# A nanobody interface with bovine FKBP2

## The starting complex

The starting design is a 118-residue nanobody set against the FKBP-type domain of bovine FKBP2, a peptidyl-prolyl cis-trans isomerase.

Target: GDVLHMHYTGKLEDGTEFDSSLPQNQPFVFSLGTGQVIKGWDQGLLGMCEGEKRKLVIPSELGYGERGAPPKIPGGATLVFEVELLKIE

Starting binder: EVQLVESGGGLVQPGGSLTLSCAASGFTFRIYNMAWYRQAPGKKRELVAGIDTDGDTDYMDSVKGRFTISRDNAKNSVYLQMNSLRAEDTAVYYCAALRIPRREYDYWGQGTLVTVSS

Predicted structure:
């Protein structure tokens, strides 16, 4: 339920970047554990401390599944996120 | 209040063209991936075209070469240019917004009807 402020860069397994919060310098803000984000984030960010960086490798079942998130995330894709926790509120 | 408002639907003959518009308000448009979906009666809602924050695009196979998705961040709008329309393109067209890594599309429009018939 904590509100996290995160920077992230997301890539497919082959290294293709599909999104990043860094170019806009605009952190992504969300409530952890509430279903606002993909399951791999809700599970993989537990216990993170302010200032921590983490790499998440998220199988499609915990990501966007067979639907994907077009155009850059195909169905069945494993997602690799590099994240940085900026602030917990 | 967040709104996605589609417009530009109507009745058109086969081979004709339409431009759909989707005006967004109430959220930071430029950081959202945008998509057009359509749903014909008795069919599942299907992705037609998507455009990400970098302007990269993707299309379902049946519309490639006929439809073009575009966005204008200054006007908070996404467009779908539909050329060489066919009867199978008849559907309600929906604009939708997703911010990765959100689990679901955050916002959906109410839809605009496109009918392609003689």
């Amino acid at each position: 339920g904590d509100v996290l402020h995160m920077h992230y860069t997301g890539k497919l397994e082959d290294g293709t970047e599909f999104d990043s919060s860094l170019p806009q310098n605009q952190p992504f803000v969300f409530s952890l554990g509430t279903g606002q984000v993909i399951k791999g984030w809700d599970q993989g960010l537990l216990g993170m401390c302010e200032g921590e960086k983490r790499k998440l490798v998220i199988p499609s079942e915990l990501g966007y599944g067979e639907r994907g998130a077009p155009p850059k995330i195909p169905g069945g894709a494993t997602l690799v996120f590099e994240v940085e926790l900026l602030k917990i509120e | 209040e967040v709104q996605l408002v589609e417009s530009g639907g109507g009745l058109v003959q086969p081979g004709g063209s339409l431009t759909l518009s989707c005006a967004a308000s109430g959220f930071t448009f430029r950081i959202y991936n945008m998509a057009w979906y359509r749903q014909a009666p008795g069919k599942k809602r299907e992705l037609v075209a998507g455009i990400d924050t970098d302007g990269d695009t993707d299309y379902m196979d049946s519309v490639k070469g006929r439809f073009t998705i575009s966005r204008d961040n200054a006007k908070n709008s996404v467009y779908l240019q539909m050329n060489s329309l066919r009867a199978e393109d008849t559907a309600v067209y929906y604009c939708a917004a997703l911010r990765i890594p959100r689990r679901e599309y955050d916002y959906w429009g109410q839809g605009t009807l496109v009918t392609v018939s003689s």

All structures, and all gains, losses and neutral effects, are computed estimates rather than measurements. Numbering runs sequentially along each chain and follows no antibody scheme.

The binder's CDR3 places Pro101 among target Tyr8, Phe28, Ile38, Trp41 and Phe81, a largely aromatic pocket. Binder Ile100 lies against target Phe18 and Asp19, while binder Arg103 and Glu104 form salt bridges with target Asp42 and Arg67, respectively. In CDR2, Asp52, Asp54 and Asp56 pair with target Lys72. Each design is made from the best one so far, called the template, and compared with it.

## CDR3 and the contacts around the target's proline loop

The first design carries Arg102→Asn and is predicted to be a better binder. The shorter side chain gives up packing against target Phe28 but keeps the hydrogen bond to target Gln36, and the backbone still bonds to target Tyr64. A compact, neutral amide may suit this site better than a long cation, although no new contact explains the gain. This design becomes the template.

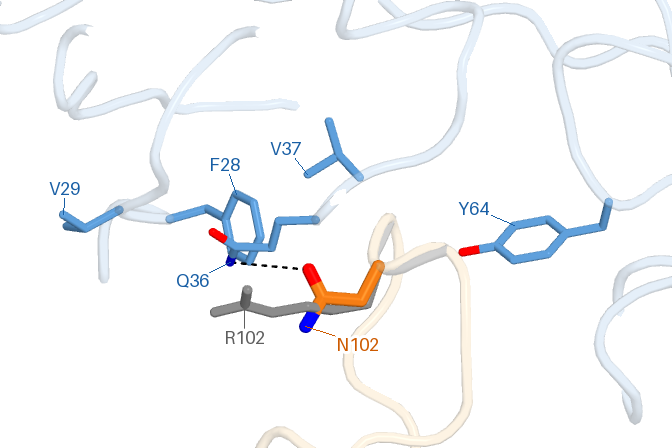
Arg102→Asn is shown near target Phe28, Gln36 and Tyr64, with the old side chain gray, the new one orange and target residues blue. In every panel, a dashed line is a polar contact in that particular model; the description keeps to bonds found in a majority of the models.

The binder is next changed by Asn33→Leu in CDR1, with no net effect on predicted binding. Asparagine only grazes target Pro70, whereas leucine rests against Ala69 and Pro71 in the same loop. The hydrogen bond from binder Arg30 to target Gln24 disappears, possibly offsetting the added packing. The edit is not kept.

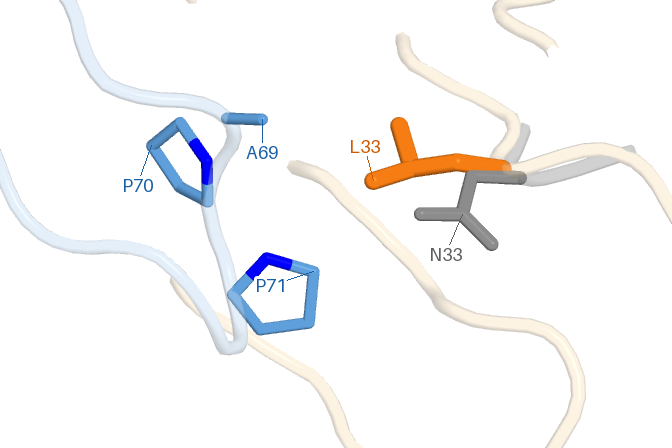
Asn33→Leu is shown beside target Ala69, Pro70 and Pro71.

After Asn102→Gly/Tyr105→Phe in CDR3, the binder is expected to hold the target more loosely than the template does. Binder Phe105 gains packing against target Pro70, but glycine has no side chain to bond with target Gln36, and binder Asp54 loses its salt bridge to target Lys72. Glycine may also make the loop too flexible, though this design cannot separate the two edits. The template stands.

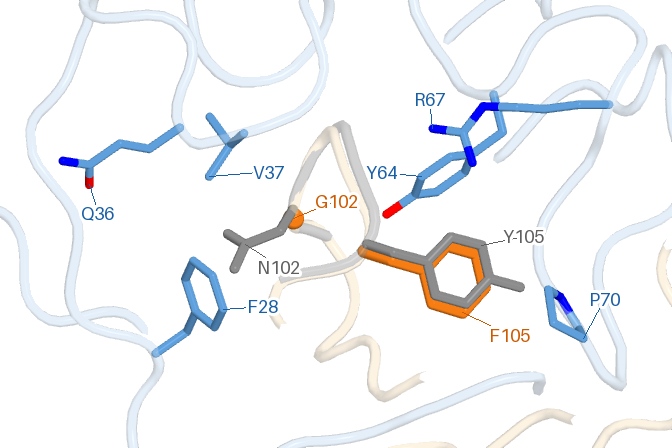
Asn102→Gly/Tyr105→Phe is shown with target Gln36, Tyr64, Arg67 and Pro70.

## CDR2 and neighboring CDR1

The edit Ile51→Val in CDR2 leaves the modelled hold neither tighter nor looser. Both side chains make only marginal contact with target Pro71, which may be why trimming one carbon matters little. Binder Ile100 loses its packing against target Phe18 and Asp19 without evident cost. The template retains Ile51.

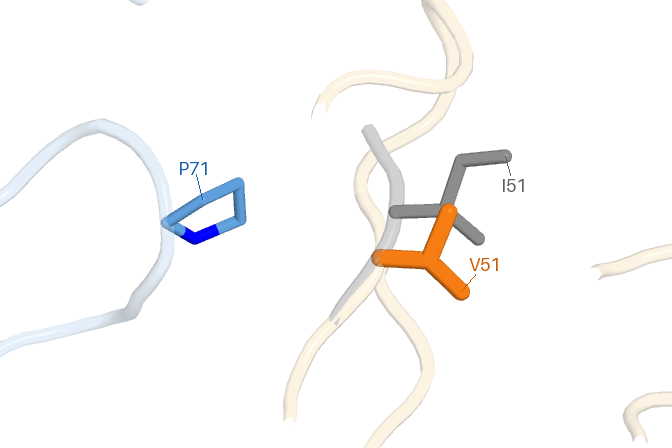
Ile51→Val is shown near target Pro71.

With Asn33→Val/Thr53→Lys, the computed complex seems more tightly bound. In CDR2, Thr53 scarcely reaches target Asp19, while the longer, positively charged lysine forms a salt bridge with it. Binder Val33 only brushes target Pro70 and Pro71. The new charge pair is a plausible contributor, but neither edit is tested alone. Both are carried forward.

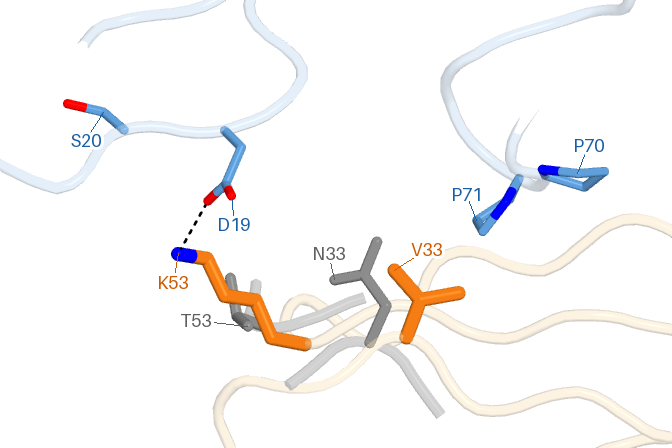
Asn33→Val/Thr53→Lys is shown with target Asp19, Ser20, Pro70 and Pro71.

## The central pocket and its rim

The design carrying Asn102→Arg/Glu104→Pro is predicted to be a far worse binder. Arginine regains target Phe28 but makes no hydrogen bond to target Gln36. Proline exchanges the salt bridge with target Arg67 for packing against target Tyr64, and the bridge from binder Lys53 to target Asp19 also goes. Lost charge pairing and proline's restricted backbone could both contribute. Neither edit is kept.

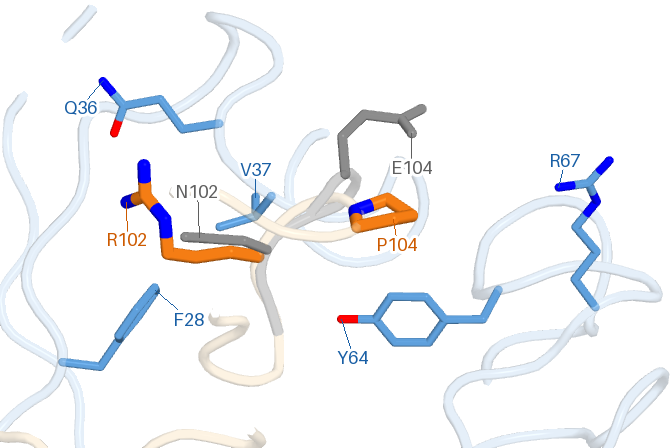
Asn102→Arg/Glu104→Pro is shown with target Phe28, Gln36, Tyr64 and Arg67.

The binder is changed by Ile31→Ser in CDR1, and computed binding stays about the same. Isoleucine leans on target Gln24, which the smaller serine hardly touches in this design. Binder Pro101 also loses packing against target Tyr8 and Phe81, so the contacts do not readily explain the neutral result. The template is unchanged.

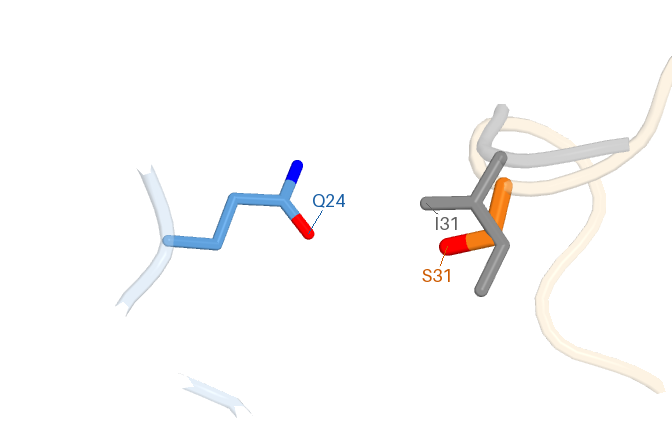
Ile31→Ser is shown beside target Gln24.

After Ile100→Trp in CDR3, the modelled binder grips the target more loosely than the template does. The indole keeps isoleucine's contacts and adds target Tyr64, Ala69, Lys72 and Ile73. However, binder Arg99 loses its hydrogen bond to target Tyr8, and binder Asn102 its bond to target Gln36. The large ring appears to gain surface at the expense of its neighbors' polar contacts, and the edit is dropped.

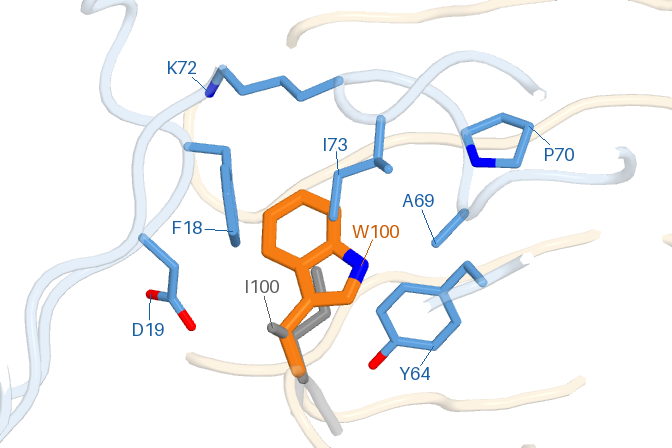
Ile100→Trp is shown among target Phe18, Asp19, Tyr64, Ala69, Lys72 and Ile73.

The edit Ile100→Val makes the predicted hold looser. Valine preserves the backbone hydrogen bond to target Tyr8 and the contact with target Phe18, but no longer lies against target Asp19. Together with the tryptophan result, this suggests a site that prefers a hydrophobic side chain of intermediate size. Binder Ile100 stays.

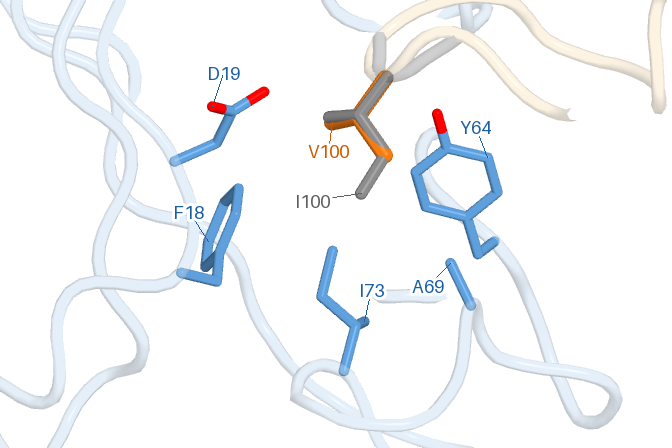
Ile100→Val is shown with target Phe18, Asp19, Tyr64, Ala69 and Ile73.

With Asn102→Arg alone, the modelled complex seems more loosely bound. Contact with target Phe28 again replaces the hydrogen bond to target Gln36. Nearby, binder Pro101 loses its backbone bond to target Tyr64, and binder Arg103 sits close to the like charge of target Lys39. Arginine may unsettle the surrounding loop, and the result agrees with the first design. The template keeps Asn102.

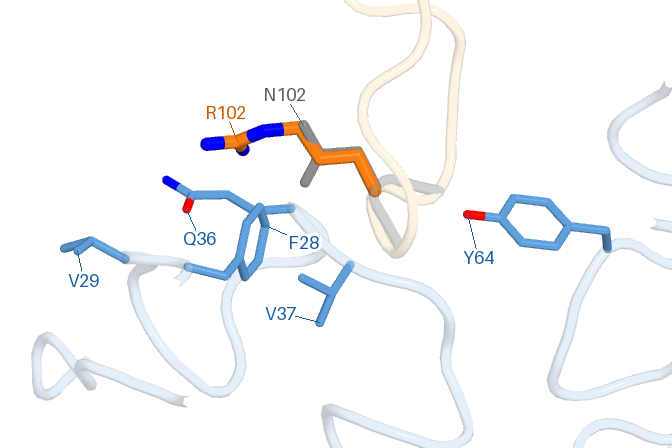
Asn102→Arg is shown near target Phe28, Gln36 and Tyr64.

## The CDR3 flank and CDR1

The design with Tyr105→Phe alone is expected to be a better binder. Tyrosine barely meets target Arg67, whereas phenylalanine settles against target Pro70, as binder Val33 now does too. Removing the hydroxyl plausibly favors this nonpolar contact between rings. The result points to glycine as the likely liability in Asn102→Gly/Tyr105→Phe, although the templates differ. Phe105 joins the template.

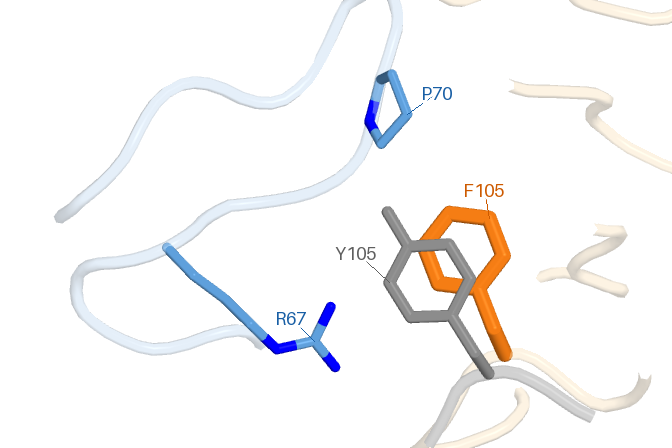
Tyr105→Phe is shown with target Arg67 and Pro70.

The binder is again changed by Ile31→Ser, and a slight enhancement of predicted binding follows. In this template isoleucine only skims target Gln26, while serine hydrogen-bonds to target Gln24. Binder Arg30 adds packing and a backbone hydrogen bond to that same glutamine. Because the edit is neutral on the earlier template, its small benefit probably depends on context. It is carried forward.

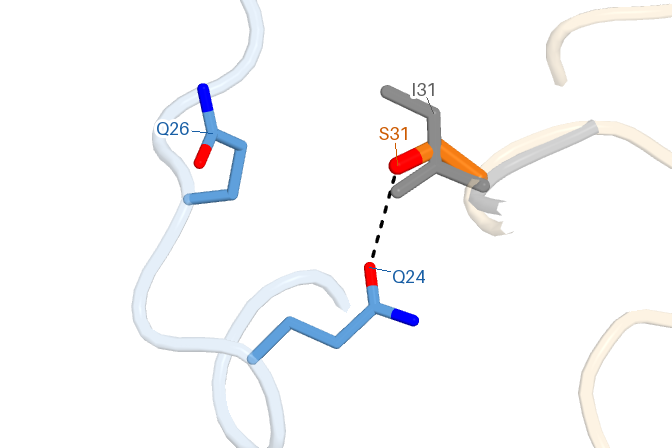
Ile31→Ser is shown beside target Gln24 and Gln26.

After Arg103→Trp in CDR3, the binder is predicted to hold on more loosely than the template does. Tryptophan keeps the backbone bonds to target Gln36 and Arg67 and lies against target Ile38, Tyr64 and Arg67. It forfeits the salt bridge to target Asp42 and the hydrogen bond to the backbone of target Val37. Aromatic packing apparently cannot replace those polar interactions, and Arg103 remains in the template.

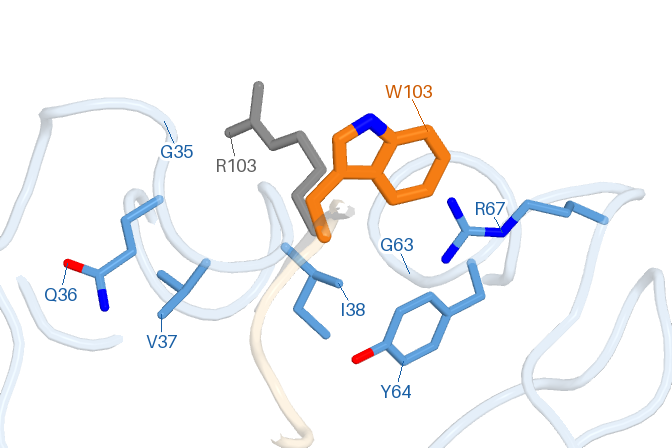
Arg103→Trp is shown among target Gln36, Val37, Ile38, Tyr64 and Arg67.

The edit Val33→Met in CDR1 makes the computed hold far looser. Packing shifts from target Pro70 to Ala69, binder Arg30 loses its contacts with target Gln24, and binder Ile100 no longer rests on target Phe18. The longer side chain may displace its neighbors. Size alone is an incomplete explanation, since leucine is tolerated in place of asparagine on an earlier template. The edit is not kept.

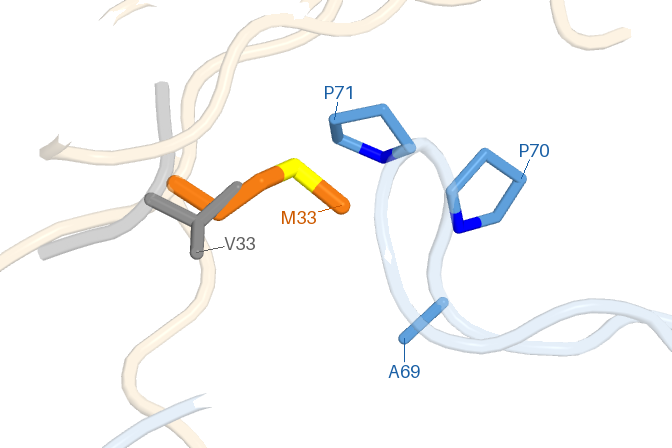
Val33→Met is shown beside target Ala69, Pro70 and Pro71.

## The whole interface

The best design combines Ile31→Ser/Asn33→Val/Thr53→Lys/Arg102→Asn/Tyr105→Phe. It is predicted to bind far better than the starting design, with moderate confidence in the modelled interface.

Final binder: EVQLVESGGGLVQPGGSLTLSCAASGFTFRSYVMAWYRQAPGKKRELVAGIDKDGDTDYMDSVKGRFTISRDNAKNSVYLQMNSLRAEDTAVYYCAALRIPNREFDYWGQGTLVTVSS

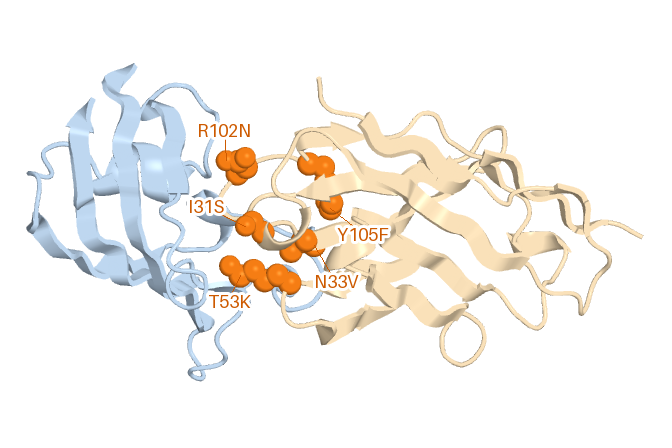
The final complex is shown with the target pale blue, the binder pale orange and the side chains that differ from the start as orange spheres.

The predictions favor a CDR3 that seats Pro101 in the target's aromatic pocket, although that position is never varied. Around it, they favor a medium-sized hydrophobic isoleucine at binder position 100, a neutral asparagine at 102 to bond with target Gln36, and an arginine at 103 to pair with target Asp42. Target Pro70 is best matched by nonpolar partners, here binder Phe105 and Val33.

At the rim, the favored design complements the target's charges, with binder Lys53 facing target Asp19 and binder Asp52 and Asp56 facing target Lys72. The benefit of Lys53 is seen only together with Val33, and the aspartates are untested. A small polar serine at binder position 31 offers at most a slight gain.

The predictions disfavor tryptophan or valine at binder position 100, arginine at 102, tryptophan at 103 and especially methionine at 33. Glycine at 102 and proline at 104 are suspect, though each appears only in a paired edit. Across these designs, extra packing tends not to improve predicted binding when it comes at the cost of existing hydrogen bonds or salt bridges.